# Mutating a nanobody against an OsmC family protein

The surface this nanobody covers on its target, an OsmC family protein, combines a stretch of β-strand, the loop that follows it, a small piece of helix and a few polar residues from other loops.

Target sequence: MASETFVTFPGGKRVDTTIGNHVIRTDQPVASGGEDSAPSPFNLFMAAIGTCAGIYVLGFCQKRDLPTDGIRLRQRAHFDPETGVLARVELDIEVPPAFPEKYREALVRVADQCAVKKAIQAQPVFDVKTVVGA

Starting nanobody: QVQLQESGGGLVQSGGSLRLSCAASRNISEFVVMGWYRQAPGNQRELVASITGSGYEEYVDSVKGRFTISRDIAENTVYLQMNSLNPEDTAVYYCKGWILEFDIRVGYWGKGTQVTVSS

Structure prediction before any mutation:
Amino acid sequence: MASETFVTFPGGKRVDTTIGNHVIRTDQPVASGGEDSAPSPFNLFMAAIGTCAGIYVLGFCQKRDLPTDGIRLRQRAHFDPETGVLARVELDIEVPPAFPEKYREALVRVADQCAVKKAIQAQPVFDVKTVVGA
Amino acid sequence: QVQLQESGGGLVQSGGSLRLSCAASRNISEFVVMGWYRQAPGNQRELVASITGSGYEEYVDSVKGRFTISRDIAENTVYLQMNSLNPEDTAVYYCKGWILEFDIRVGYWGKGTQVTVSS
Repeated sequence: MASETFVTFPGGKRVDTTIGNHVIRTDQPVASGGEDSAPSPFNLFMAAIGTCAGIYVLGFCQKRDLPTDGIRLRQRAHFDPETGVLARVELDIEVPPAFPEKYREALVRVADQCAVKKAIQAQPVFDVKTVVGA
Repeated sequence: QVQLQESGGGLVQSGGSLRLSCAASRNISEFVVMGWYRQAPGNQRELVASITGSGYEEYVDSVKGRFTISRDIAENTVYLQMNSLNPEDTAVYYCKGWILEFDIRVGYWGKGTQVTVSS
């Protein structure tokens, strides 16, 4: 379906996009000249990684009638000190003591299959140009 | 604008200890990674240790077990604890940090602090 989204500039350092019926807002911290009214674009990138792993965890649990109470994902990012580039993302799936031990490894394998992570690893090509609009 | 300022350098005997501090003009929680570098005369600047916003630490092999990087958010400072110093650790030590929340990656250097280890 819709392969187009539009990015617009409502003012200040805010940059918004619409995906279907959802408005996604971004801003910058005050120290960076923004108003801290919404997460930065990079925060949303990290959120996409975490929530994609999360929906795979949720799907695994729902299929097996396992409660998700007490389950959370702890995401930690590590950056290369030489370049400042994102170098490692750790995702810890925290489970309560009552969570069946036999599912722990399977849960990791399922979370590892997330489409966002796979898209990043596939290194898509970016084509950027200007087009004069109507 | 971001400023980093190192302190705590000086002259120390071989086997001694020294603690370097790097004070930042912005909240250190805004840095995605901060690190210590050193440059001995005639050499290129090299990474010594780094710490990420989530607390992950990395060290170059020559200092593992002897140096510890840490941060104190309340004091807005990154530290390098240097133990079991030897003359080969003699160098100017620099603090560096990267900020991401400006939409681009910007790296900031401190001015450096001299560490001299005598025999």

The structures here are computed, and every verdict on binding is a prediction from scoring a modeled interface, not a measurement. Each mutant is built on the current lead, the best design so far, and compared with it. The first lead is the starting nanobody, which the model cannot place reliably on the target. Mutations are always in the nanobody, and numbering runs sequentially along each chain, not by an antibody scheme.

## Val32Ile

Val32Ile, in CDR1, scores below the starting design. Isoleucine adds one carbon and keeps valine's branch next to the backbone. Neither design docks convincingly, so contacts cannot explain the difference.

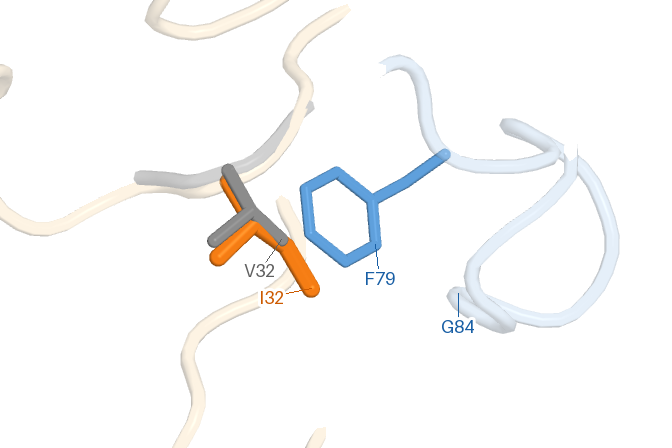
Val32Ile, with the old side chain in gray, the new one in orange, and target Phe79 and Gly84 in blue. Each close-up shows one of several predicted models, with close polar atoms joined by dashes; only those that persist from model to model count as bonds in the text.

## Glu101Tyr

In CDR3, Glu101Tyr is computed to be unfavorable. An aromatic ring replaces a negative charge, and the nanobody's placement stays uncertain.

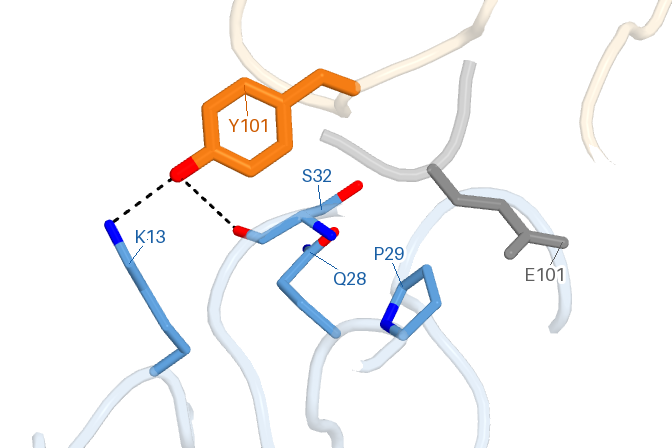
Glu101Tyr with target Lys13, Gln28, Pro29 and Ser32.

## Tyr56Thr/Arg105Leu

The Tyr56Thr/Arg105Leu mutant is less likely to bind, by the model. CDR2 loses a ring and CDR3 a positive charge, but there is no dependable interface in which to judge either change.

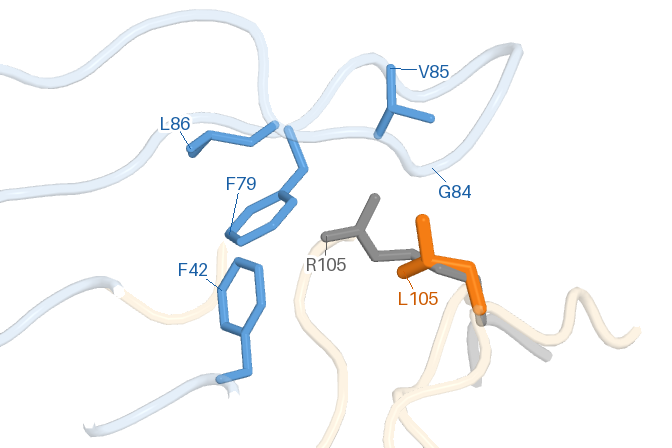
Arg105Leu with target Phe42, Phe79, Gly84, Val85 and Leu86.

## Glu101Lys

Glu101Lys is inferior to the starting design by the score. Both replacements so far remove the acid at this position, hinting that a negative charge is useful here, though no trustworthy pose backs that inference.

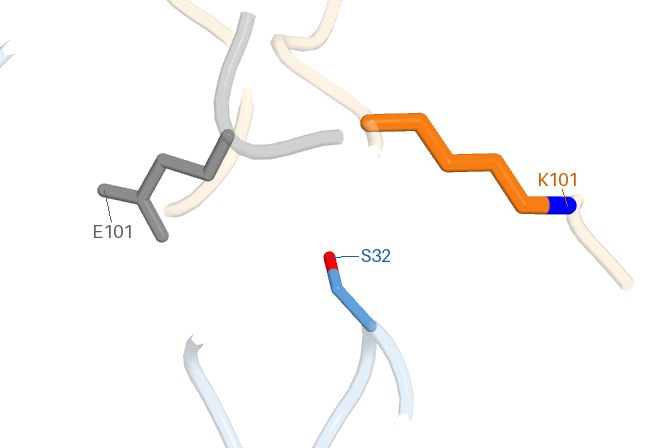
Glu101Lys with target Ser32, the old binder laid onto the new pose.

## Trp98Ser

With Trp98Ser, the nanobody is expected to be a weaker binder. A broad aromatic side chain in CDR3 shrinks to a small polar one, and the binding mode remains unresolved. The starting design is still the current lead.

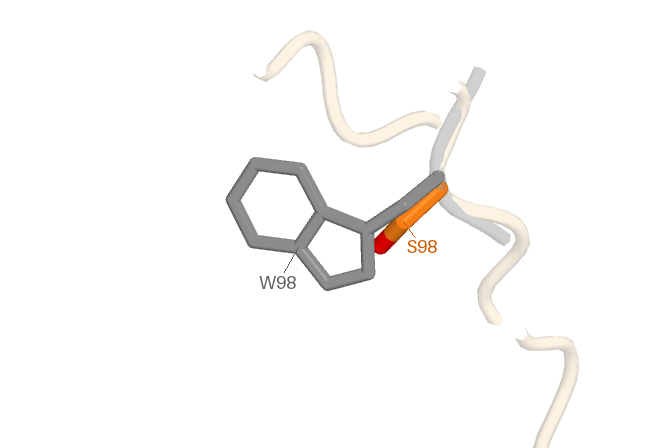
Trp98Ser, with the old binder superimposed on the new pose.

## Val32Leu

Val32Leu scores above the starting design and becomes the current lead. The model now settles on a pose, with Leu32 resting against target Phe79. Leucine has the same atoms as isoleucine but branches one carbon farther out, so shape, more than added hydrophobicity, probably accounts for its fit against the ring.

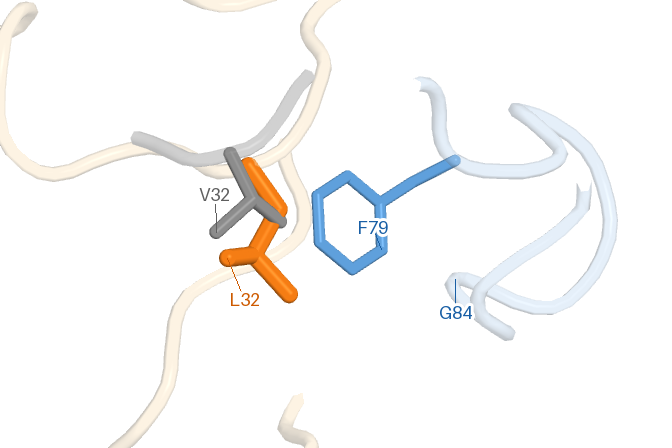
Val32Leu with target Phe79 and Gly84.

## Arg26Phe/Thr52Val/Glu101Leu/Phe102Met

Arg26Phe/Thr52Val/Glu101Leu/Phe102Met is computed to be unfavorable. Position 26 still lies against target Ala31, position 102 still meets target Lys13 and Ser32, and position 101 remains marginal. Thr52 sat against target His78, whereas valine, lacking the hydroxyl, only grazes that residue and its neighbors.

This looser fit may contribute, although the four mutations cannot be separated. A new salt bridge from nanobody Glu58 to target Arg88 does not make up the difference.

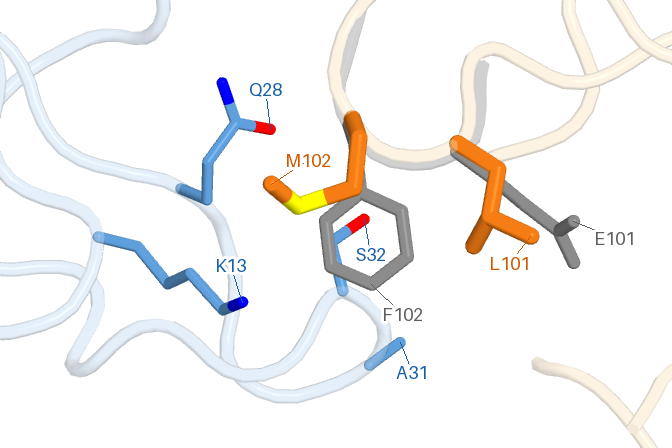
Phe102Met and Glu101Leu with target Lys13, Gln28, Ala31 and Ser32.

## Phe102Asn/Arg105Asn

By the model, Phe102Asn/Arg105Asn is more likely to bind, and both mutations are carried forward. Phe102 leaned on target Lys13 and Ser32, while Asn102 hydrogen-bonds to that lysine. Arg105 bonded to the backbone of target Thr83 and lay along Gly84 and Val85; Asn105 bonds to the target's Gly84 backbone instead.

Compact amides may suit these polar groups better than the bulkier originals, but either mutation could be responsible.

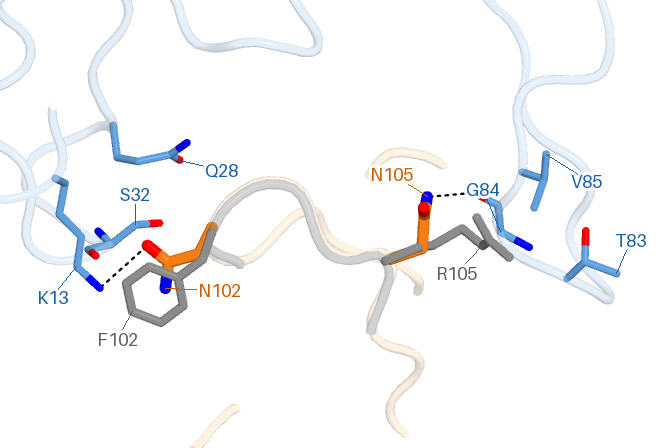
Phe102Asn/Arg105Asn with target Lys13, Gln28, Ser32, Thr83, Gly84 and Val85.

## Arg26Lys/Val33Ile/Tyr56Val/Asp103Val

Arg26Lys/Val33Ile/Tyr56Val/Asp103Val scores far below the current lead, and the model can no longer place the nanobody with confidence. In the lead, Arg26 merely brushes target Ala31, Val33 fits against target Phe79 and Pro81, and Tyr56 covers target His78. Asp103 sits on target Pro41 and hydrogen-bonds to target Gln28 and the Phe42 backbone.

A valine side chain cannot make those bonds, which is one plausible cause among four simultaneous changes.

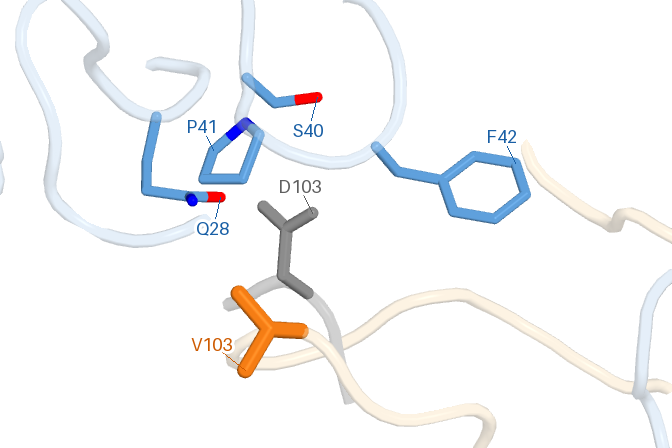
Asp103Val with target Gln28, Ser40, Pro41 and Phe42, the mutant laid onto the earlier design's pose.

## Ser50Ala

Ser50Ala scores about level with the current lead and is not kept. Both side chains touch target Pro81, suggesting that the serine hydroxyl adds little at this CDR2 position.

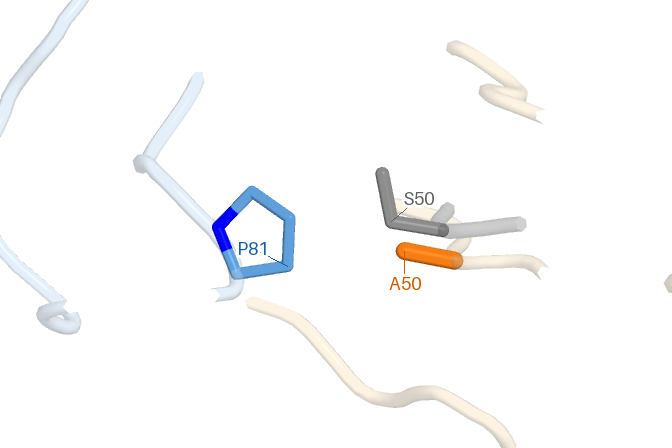
Ser50Ala with target Pro81.

## Trp98Thr

The Trp98Thr mutant is expected to be a much weaker binder. Trp98 spreads across the target loop from Pro81 to Gly84 and hydrogen-bonds to its Pro81 backbone. With threonine, no reliable pose remains. The indole offers both a wide face and a hydrogen-bond donor, and threonine is probably too short to stand in for it, as serine may have been earlier.

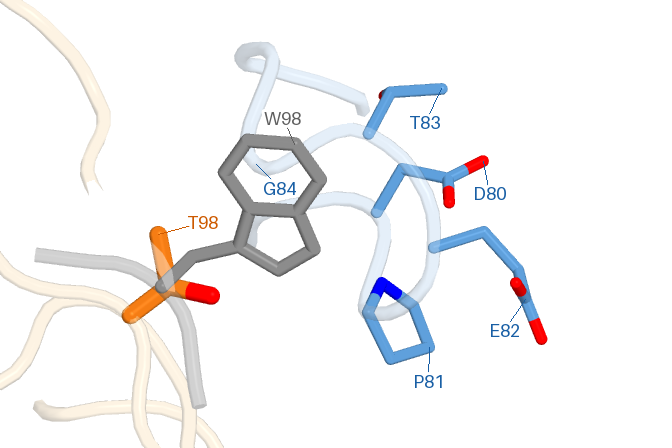
Trp98Thr with target Asp80, Pro81, Glu82, Thr83 and Gly84.

## Leu32Glu/Asp103Gly

Leu32Glu/Asp103Gly is far inferior by the score. Glu32 still reaches target Phe79, but brings a charge to a nonpolar ring. Gly103 holds no steady contact, giving up the aspartate's interactions with target Gln28, Pro41 and Phe42.

Nanobody Asn102 and Asn105 also lose their hydrogen bonds to the target, as though CDR3 has loosened. Both mutations may share the blame.

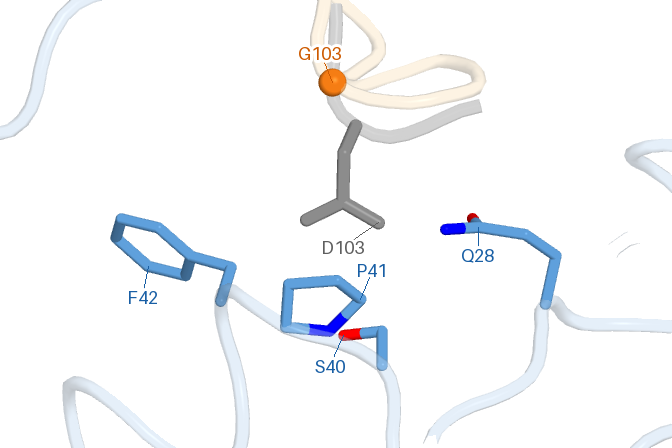
Asp103Gly with target Gln28, Ser40, Pro41 and Phe42.

## Tyr56Leu/Glu101Asp/Asn102Leu/Asn105Ser

Tyr56Leu/Glu101Asp/Asn102Leu/Asn105Ser is computed to be favorable, making this mutant the current lead. Leu56 keeps the tyrosine's contact with target His78. Where Glu101 only skimmed target Ser32, the shorter Asp101 hydrogen-bonds to it. Leu102 trades a hydrogen bond to target Lys13 for packing against that lysine and target Gln28 and Ser32. Ser105 preserves the bond to the target's Gly84 backbone and also nestles against that residue.

A closer fit along CDR3 is a reasonable explanation, though the credit belongs to the four together.

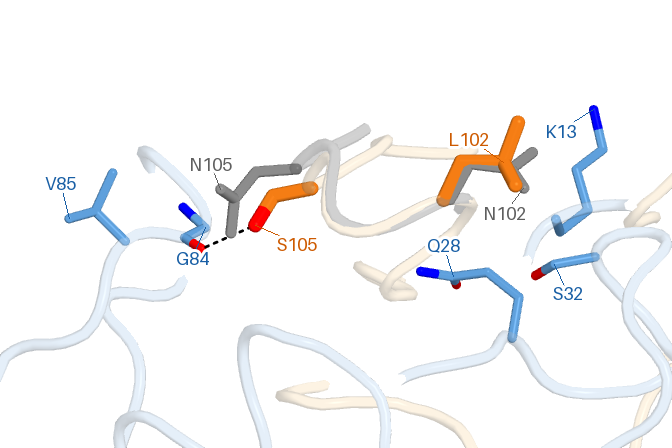
Asn102Leu and Asn105Ser with target Lys13, Gln28, Ser32, Gly84 and Val85.

## Ser50Glu/Leu56Arg/Leu100Arg/Asp103Tyr

The model finds Ser50Glu/Leu56Arg/Leu100Arg/Asp103Tyr much less likely to bind, and gives it no credible pose. In the lead, Ser50, Leu56 and Leu100 rest on target Pro81, His78 and Phe42, respectively. All three become long, charged residues, which are costly to bury, while a bulky ring replaces the hydrogen-bonding Asp103. Any of these could disrupt the interface.

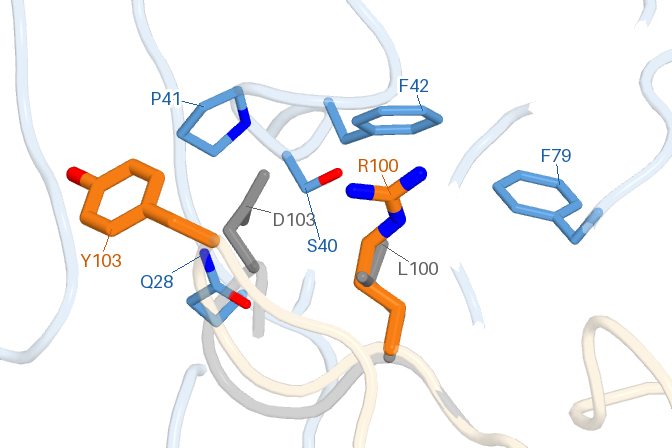
Asp103Tyr and Leu100Arg with target Gln28, Ser40, Pro41, Phe42 and Phe79, the mutant overlaid on the earlier design's pose.

## Leu32Phe/Lys96Arg

Leu32Phe/Lys96Arg scores far below the current lead. Phe32 retains the contact with target Phe79 and adds target Gly84. Lys96 hardly reached target Pro81 and Glu82, whereas Arg96 hydrogen-bonds to the latter's backbone.

Elsewhere, however, nanobody Thr52 loses its hydrogen bond to target His78. The larger side chains may shift the nanobody, so that local gains come at the expense of the overall fit.

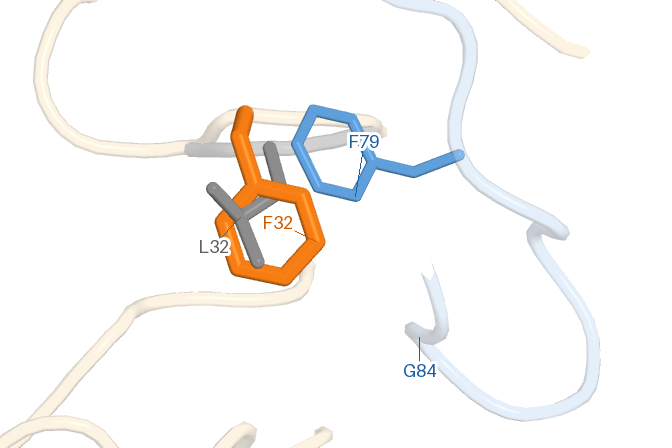
Leu32Phe with target Phe79 and Gly84.

## Asp103Val

On its own, Asp103Val is computed to be strongly unfavorable. Valine still touches target Pro41, but loses the packing on target Phe42 and the hydrogen bonds to its backbone and to target Gln28. Nanobody Leu102 also slips off target Ser32.

This mutant isolates position 103. A short carboxylate is well suited to accepting hydrogen bonds from backbone and side-chain amides, which may be why every mutant replacing it fares so poorly.

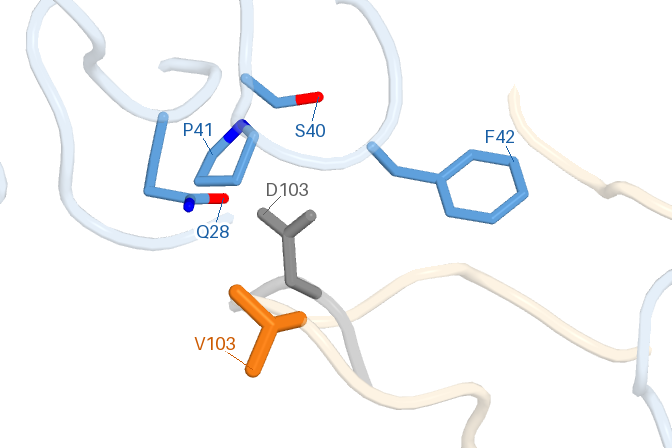
Asp103Val with target Gln28, Ser40, Pro41 and Phe42.

## The resulting design

The best design overall carries Val32Leu/Tyr56Leu/Glu101Asp/Phe102Leu/Arg105Ser. It scores far above the starting nanobody, and its interface is predicted with moderate confidence.

Final sequence: QVQLQESGGGLVQSGGSLRLSCAASRNISEFLVMGWYRQAPGNQRELVASITGSGLEEYVDSVKGRFTISRDIAENTVYLQMNSLNPEDTAVYYCKGWILDLDISVGYWGKGTQVTVSS

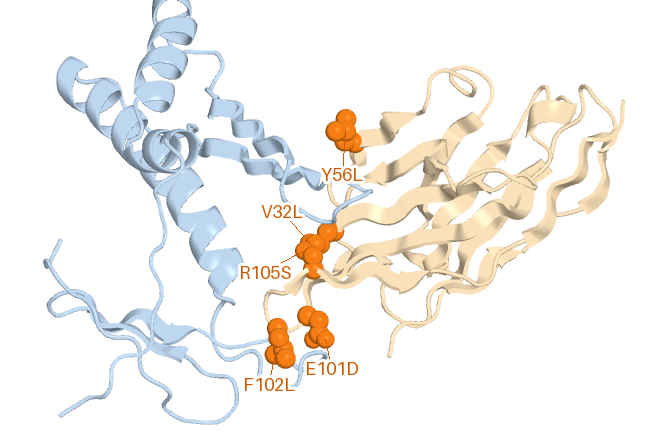
The whole final complex, with the target in pale blue, the nanobody in pale orange, and side chains that differ from the start as orange spheres.

## What this target wants from a binder

The predictions favor two CDR3 anchors: a tryptophan at 98 spanning the target's Pro81 to Gly84 loop, and an aspartate at 103 hydrogen-bonding to target Gln28 and the Phe42 backbone. At nanobody position 32, facing target Phe79, they prefer leucine to valine or isoleucine.

Around these, the modeled nanobody surrounds target Pro81 with Val33, framework Tyr37 and Leu47, and a small residue at 50, where serine and alanine do about equally well. Thr52 hydrogen-bonds to target His78, and Leu100 covers target Phe42. Leucines at 56 and 102, aspartate at 101 and serine at 105 are favored as a set.

The predictions argue against shrinking nanobody Trp98 or replacing Asp103. Less certainly, since those mutations came in groups, they also discourage adding charge at nonpolar contacts or enlarging positions 32 and 96 together, even when new contacts appear.